# A Helical Minibinder for a DUF559 Protein

The surface covered by this 65-residue minibinder comprised two helical stretches and their adjoining loops on a DUF559 domain-containing protein from *Sphingomonas*. It mixed aromatic and aliphatic side chains with charges of both signs, and the binder lay against it with its second and third helices. All structures and outcomes here were predicted, with no affinity measurements behind them.

Target sequence: MPRVPPEMTRRARELRNHPTDAEIAIWHKVAYFRPRFTRQLVVERFIVDLACREVRLAVEFDGSQHIDSFRDATRTRRLEDLGWTVIRFWNSDVARNPDGVAETILASVVRLRRPTHPHPLPSREGS

Starting binder: MTFEEKFQALIDEAEREPMSAEEFQKGFYDRVQEAIAKGEMTEEEFRRYARRKFRVARRLGILPQ

A model of the two together, with the target as the first chain:
Amino acid sequence: MPRVPPEMTRRARELRNHPTDAEIAIWHKVAYFRPRFTRQLVVERFIVDLACREVRLAVEFDGSQHIDSFRDATRTRRLEDLGWTVIRFWNSDVARNPDGVAETILASVVRLRRPTHPHPLPSREGS
Amino acid sequence: MTFEEKFQALIDEAEREPMSAEEFQKGFYDRVQEAIAKGEMTEEEFRRYARRKFRVARRLGILPQ
Repeated sequence: MPRVPPEMTRRARELRNHPTDAEIAIWHKVAYFRPRFTRQLVVERFIVDLACREVRLAVEFDGSQHIDSFRDATRTRRLEDLGWTVIRFWNSDVARNPDGVAETILASVVRLRRPTHPHPLPSREGS
Repeated sequence: MTFEEKFQALIDEAEREPMSAEEFQKGFYDRVQEAIAKGEMTEEEFRRYARRKFRVARRLGILPQ
């Protein structure tokens, strides 16, 4: 695995120190779950908002439905090539239903720990 | 004991004695992890229990809204 560039480590620390409202709301609901989650995890050249490394689940919180769709697809493909499962939530969905979003995130870990067959995930989930 | 029975026991304990958010969540997740290790928890079951966990925690004043 390539080394993480120092600027990426510094950037990830800044993001961890300045969480969004969506990140705070979800973190309080998943922080004690095992296997554990990590906020702002550096994977290659990406910083993932919320990750469970043991099952390679990447969770991303987005502020706009259409502005980053091309970048989201490219980012998702690269993360999937590295073995990650990517799920995304709109910040508005988190604000509206933080329990439902947390439930979906944790349920994804439960599913990934015991796969019988590959489980196709949508590129973005609404709860 | 089934997961349902273990979870209800955790709820009963929380009702009898003050329990922090950390203690309640950790207690729930530890029981979930045990059930998964035994092959006794599906994703669908987890979703139902997680929703119930959140409702109970709010009812008892253990988790903020």

Each candidate was made by substituting binder residues in the best design so far.

## The target's Tyr32 and the face beneath helix 3

Glu22 to His and Asp30 to Glu, both in helix 2, left a weaker predicted binder. Glu22 had rested against target Tyr32, while Asp30 had no lasting partner. The candidate could not be placed reliably, so its contacts offered no explanation.

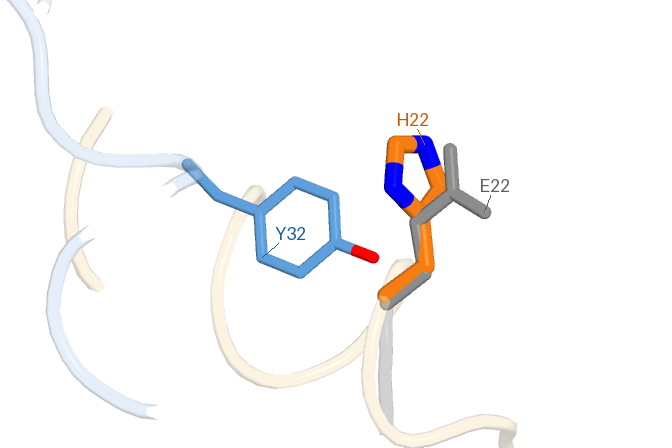
Glu22 to His beside target Tyr32, with the old side chain gray, the new one orange and the target blue. Here and below, any dashes link polar atoms that lie close in one sampled model; the discussion ignores those that don't recur across predictions.

Against the starting design, the candidate with Glu22 to Tyr and Phe46 to Leu lost on predicted affinity. Its position was uncertain. Phe46, in helix 3, had covered target Phe33, Leu106, Ala107 and Val110, a hydrophobic patch that the smaller leucine may have fitted less well.

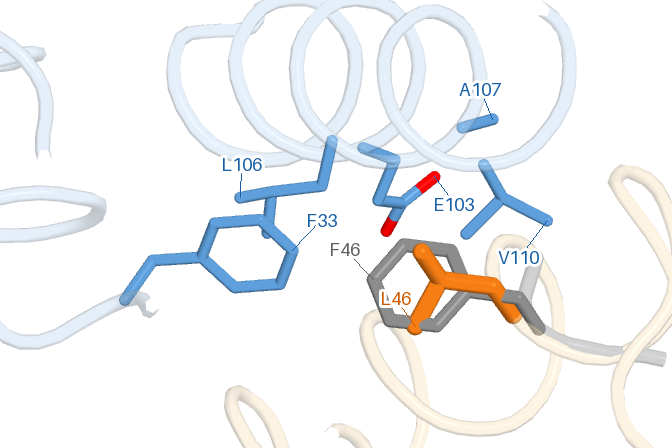
Phe46 to Leu among target Phe33, Leu106, Ala107 and Val110.

Benchmarked against the starting design, Glu22 to Phe with Arg47 to Trp ranked lower for computed binding. Arg47, in helix 3, had touched target Ala107 and formed a salt bridge with target Glu103. No dependable complex emerged, but tryptophan could not have supplied that charge pair.

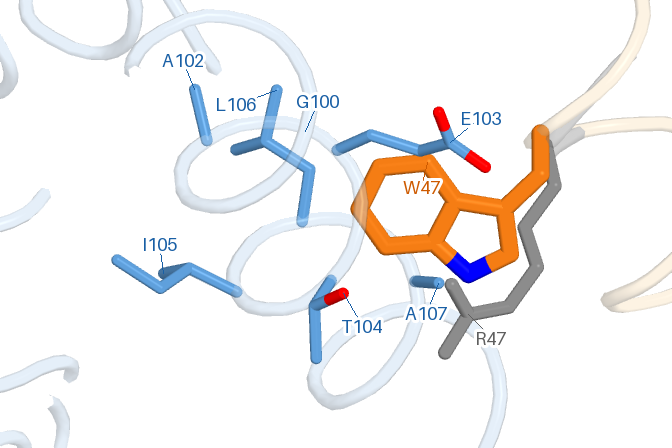
Arg47 to Trp, overlaid on the earlier pose, near target Glu103, Leu106 and Ala107.

## The arginine-bearing loops and neighboring helices

Gln33 to Phe and Ala37 to Asp, both in helix 2, left a far stronger predicted binder. Gln33 had only grazed the target, whereas the new ring lay against target Arg34 and Pro35. Ala37 had lacked a steady partner, whereas Asp37 formed a salt bridge with target Arg113. Nearby, binder Val32, Ile36 and Gly39 gained contacts, although helix 3 lost some. Nonpolar packing and charge pairing may both have helped, and the substitutions were carried forward together.

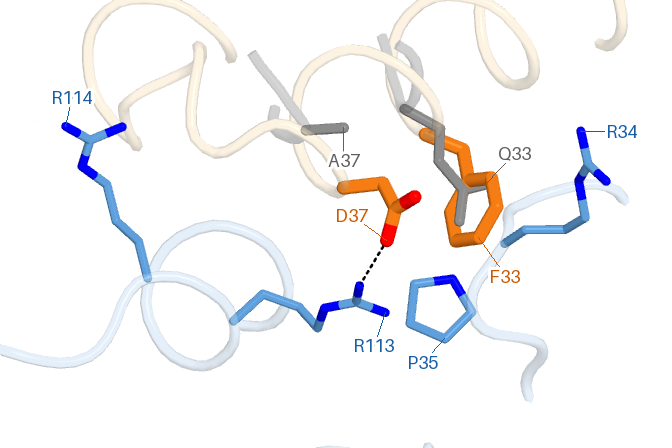
Gln33 to Phe and Ala37 to Asp with target Arg34, Pro35, Arg113 and Arg114.

Against this new best design, Phe33 to Glu with Met41 to Glu lost heavily on predicted affinity. No reliable arrangement was found. Met41, in a loop, had only brushed target Val110 and Arg114, so trading the packed ring for a charge seemed the likelier cause.

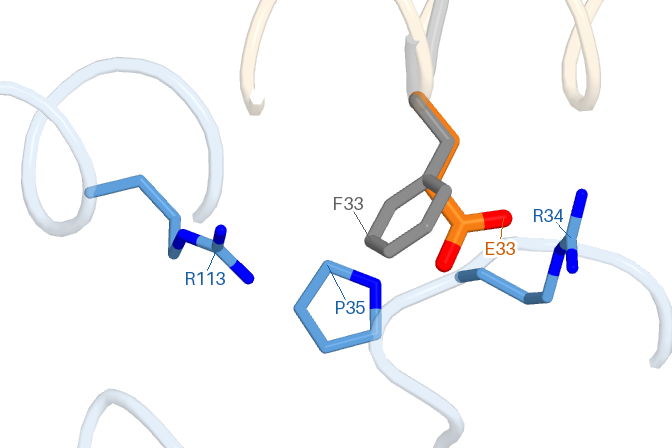
Phe33 to Glu, overlaid on the earlier pose, beside target Arg34, Pro35 and Arg113.

Compared with the best design so far, Glu22 to Tyr with Phe33 to His ranked far lower for modelled binding. Glu22 had by then been only lightly touching target Tyr32. Histidine, smaller and more polar than phenylalanine, may have covered target Arg34 and Pro35 poorly, though the complex was too uncertain to show this.

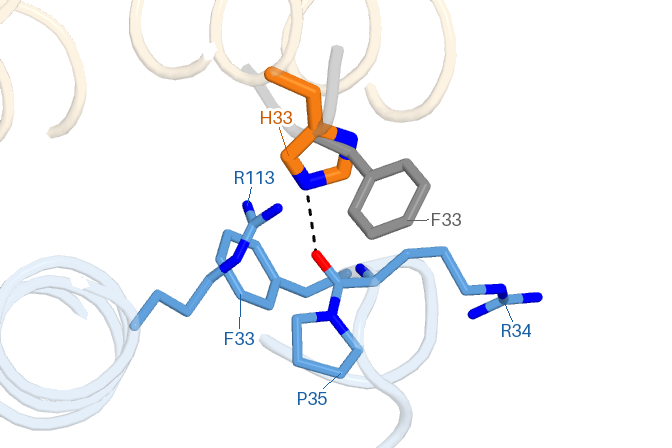
Binder Phe33 to His near target Phe33, Arg34, Pro35 and Arg113.

Glu43 to Asp and Phe54 to Ala, both in helix 3, left a much weaker predicted binder. Glu43 had met target Ala107 and paired with target Arg111, but the shorter aspartate merely skimmed target Arg114. Ala54 gave up the ring's contact with target Asp99. The binder shifted, and its Asp30 lost a salt bridge to target Arg34, suggesting that shortened side chains on one helix could unsettle the other.

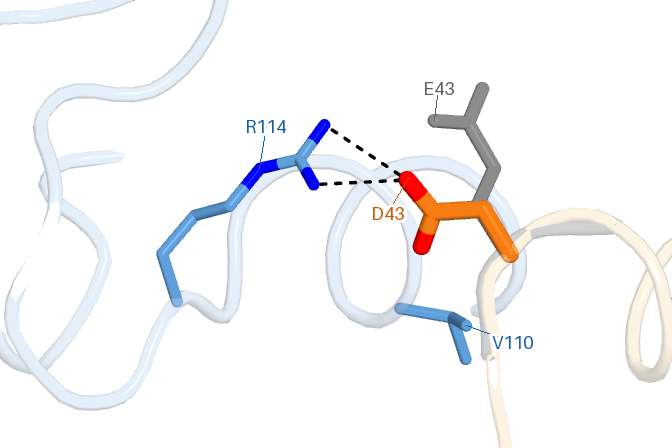
Glu43 to Asp near target Val110 and Arg114, with the old binder overlaid on the new pose.

Against the best design so far, Phe33 to Asp with Phe46 to Tyr lost by a wide margin on expected affinity. The candidate had no trustworthy placement. It removed the ring from target Arg34 and Pro35 and added a hydroxyl where Phe46 had met target Leu106, Ala107 and Val110. Either polar group could have been costly to bury.

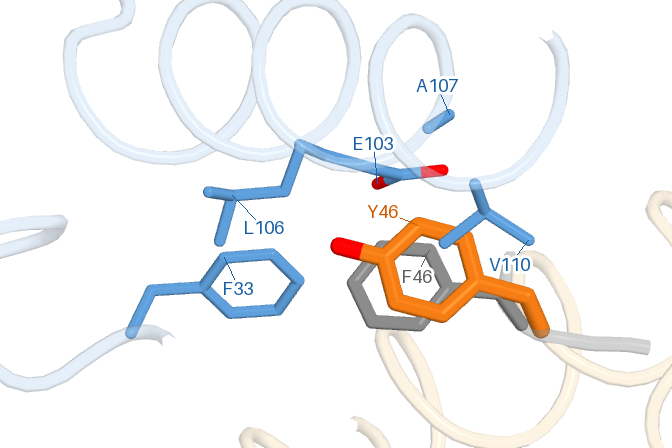
Phe46 to Tyr, overlaid on the earlier pose, among target Phe33, Leu106, Ala107 and Val110.

Benchmarked against the best design so far, Phe33 to Trp with Ile36 to Leu, both in helix 2, ranked higher for predicted binding. The larger ring kept its hold on target Arg34 and Pro35, reached target Phe33, Val110 and Arg113, and hydrogen-bonded to the Arg34 backbone. Leu36 stayed on target Val110 while exchanging target Arg113 for Arg114. The binder moved and Asp37 lost its salt bridge, but broader packing apparently outweighed this. Both substitutions were kept.

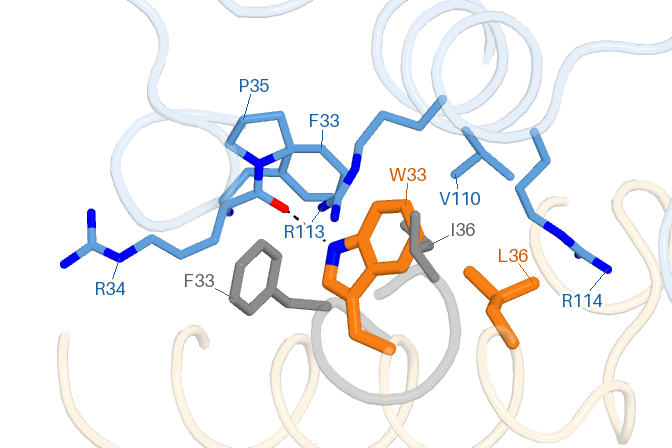
Binder Phe33 to Trp and Ile36 to Leu with target Phe33, Arg34, Pro35, Val110, Arg113 and Arg114.

Trp33 to Phe, together with Ala50 to Leu in helix 3, left a stronger predicted binder. The restored phenylalanine touched only target Arg34, but Leu50 reached target Glu103 and Leu106, where alanine had made no steady contact. The binder shifted again, bringing its Tyr29 against target Val30. Leucine plausibly filled unused space, though its effect was not tested alone in this background. This candidate became the best design so far.

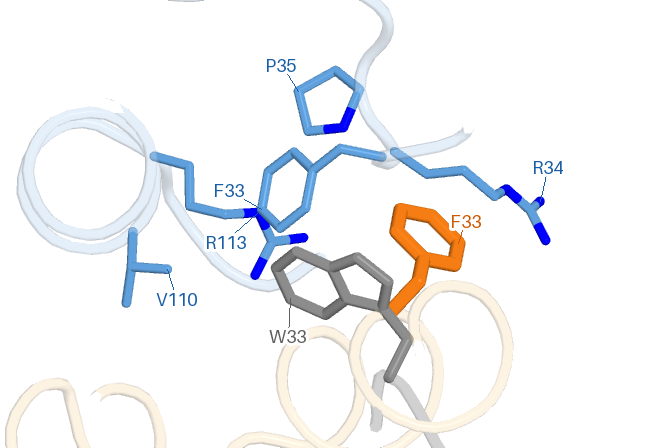
Binder Trp33 to Phe with target Phe33, Arg34, Pro35, Val110 and Arg113.

## The target segment from Lys29 to Phe33

Against that design, Tyr29 to Trp with Arg51 to Ala lost badly on computed affinity. In helix 2, Trp29 still met target Tyr32, Phe33 and Leu106, but lost target Val30, Ala31 and the hydrogen bond to the Lys29 backbone. In helix 3, Ala51 abandoned a salt bridge with target Glu103. Poor ring fit, the missing charge or both could have been responsible.

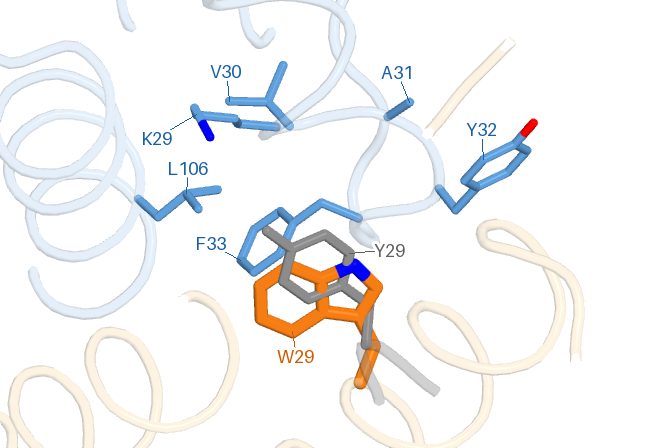
Tyr29 to Trp beside target Lys29 through Phe33 and Leu106.

Set beside the best design so far, Lys26 to Arg with Tyr29 to Phe ranked about equally for predicted binding and was not adopted. Arg26, in helix 2, leaned on target Tyr32 as lysine had. Phe29 preserved the tyrosine's packing without its hydrogen bond to target Lys29, suggesting that the ring mattered more than the hydroxyl.

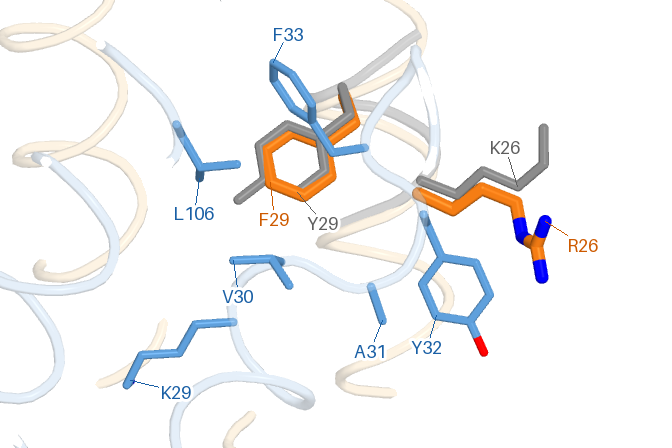
Tyr29 to Phe and Lys26 to Arg beside target Lys29 through Phe33 and Leu106.

## The rim of the interface

Leu36 to Trp and Arg58 to Asn left a weaker predicted binder. Tryptophan, despite its bulk, touched only target Val110, as leucine had. Asn58, in helix 3, scarcely reached target Asp99, with which arginine had formed a salt bridge. That loss may have contributed, as may the parting of binder Tyr29 from target Val30 and Ala31.

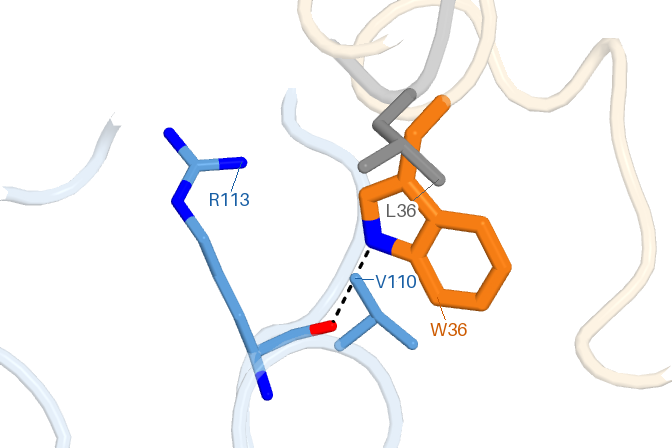
Leu36 to Trp near target Val110 and Arg113.

Against the best design so far, Phe33 to Tyr with Phe54 to Leu roughly tied on modelled affinity and was not retained. Tyr33 lay against target Arg34 just as phenylalanine had. Leu54 kept target Asp99 but lost target Lys29. Some packing also disappeared elsewhere, including that of binder Leu50 on target Leu106, so the contacts did not fully explain the tie.

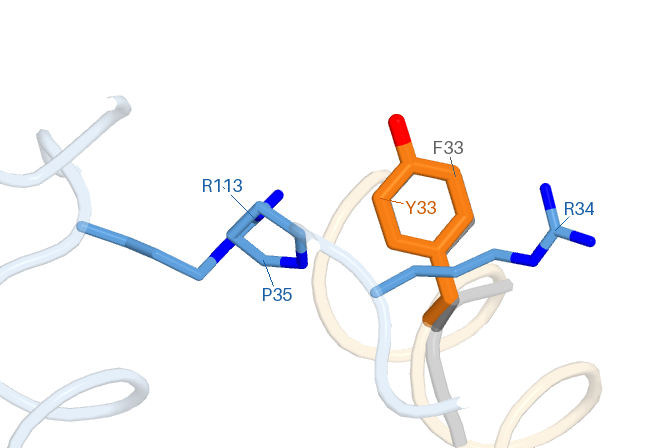
Phe33 to Tyr beside target Arg34, Pro35 and Arg113.

Benchmarked against the best design so far, Asp37 to Asn with Arg47 to Tyr ranked lower for predicted binding. Asp37 had regained its salt bridge with target Arg113, which asparagine reduced to a hydrogen bond. Tyr47 still covered target Glu103 and Ala107 but could not pair with the glutamate's charge. Removing a positive charge from beside target Arg111 apparently failed to compensate.

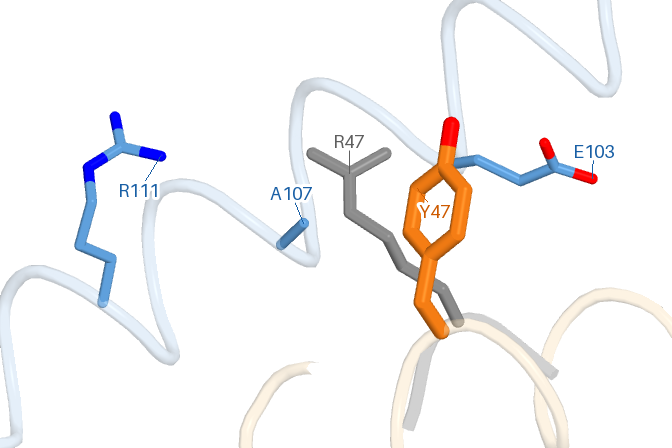
Arg47 to Tyr with target Glu103, Ala107 and Arg111.

Lys38 to Ile in helix 2 and Pro64 to Tyr in the terminal loop left a binder predicted to be about equally good. Ile38 grazed target His119, where lysine had made no steady contact, and Tyr64 simply took proline's place against target His28. These peripheral changes seemed to add little, and neither was kept.

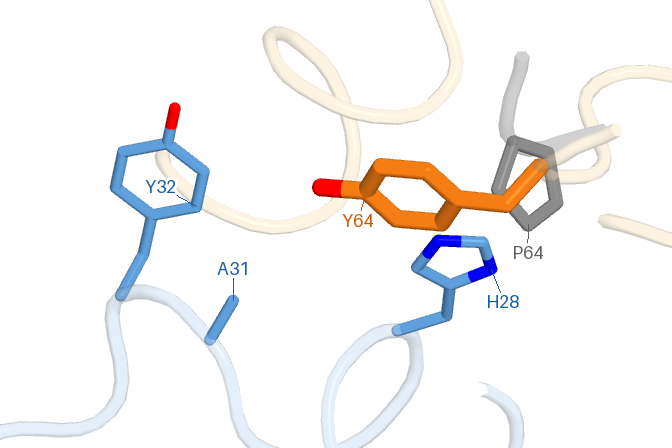
Pro64 to Tyr near target His28, Ala31 and Tyr32.

## The interface as a whole

The best design overall was the candidate that introduced Leu50. It differed from the start by Gln33 to Phe, Ile36 to Leu, Ala37 to Asp and Ala50 to Leu. Its interface was confidently modelled, and it ranked far above the starting design for predicted binding.

Final binder: MTFEEKFQALIDEAEREPMSAEEFQKGFYDRVFEALDKGEMTEEEFRRYLRRKFRVARRLGILPQ

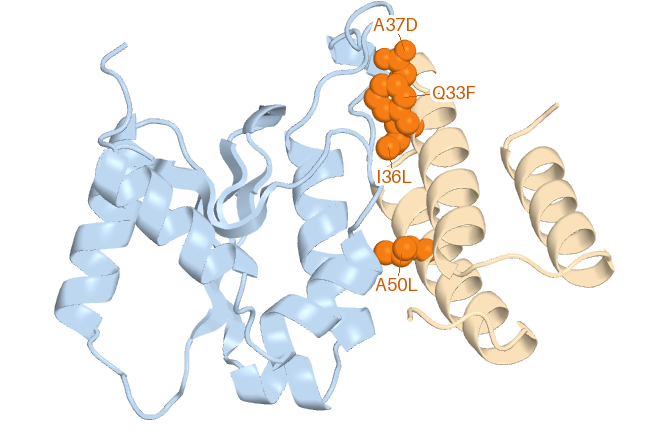
The final complex, with the target pale blue, the binder pale orange and side chains that differ from the start as orange spheres.

The predictions favored a hydrophobic center, with binder Tyr29, Leu36, Phe46 and Leu50 covering the target surface around Tyr32, Phe33, Leu106 and Val110. Binder position 29 accepted Tyr or Phe. At binder position 33, they favored a large, mostly nonpolar ring (Phe, Trp or Tyr) against target Arg34, and at position 54 a bulky side chain such as Phe or Leu.

Around this center they favored complementary charges: binder Asp30, Asp37 and Glu43 opposite target Arg34, Arg113 and Arg111, respectively, binder Arg47 and Arg51 opposite target Glu103, and binder Arg58 opposite target Asp99.

They disfavored candidates that neutralized or shortened these charged side chains, placed Asp, Glu or His at binder position 33, replaced Phe46 with Leu or Tyr, cut Phe54 to Ala, put a ring at position 22, or put Trp at position 29 or 36. Because substitutions came in pairs, each warning about a single position remained an inference.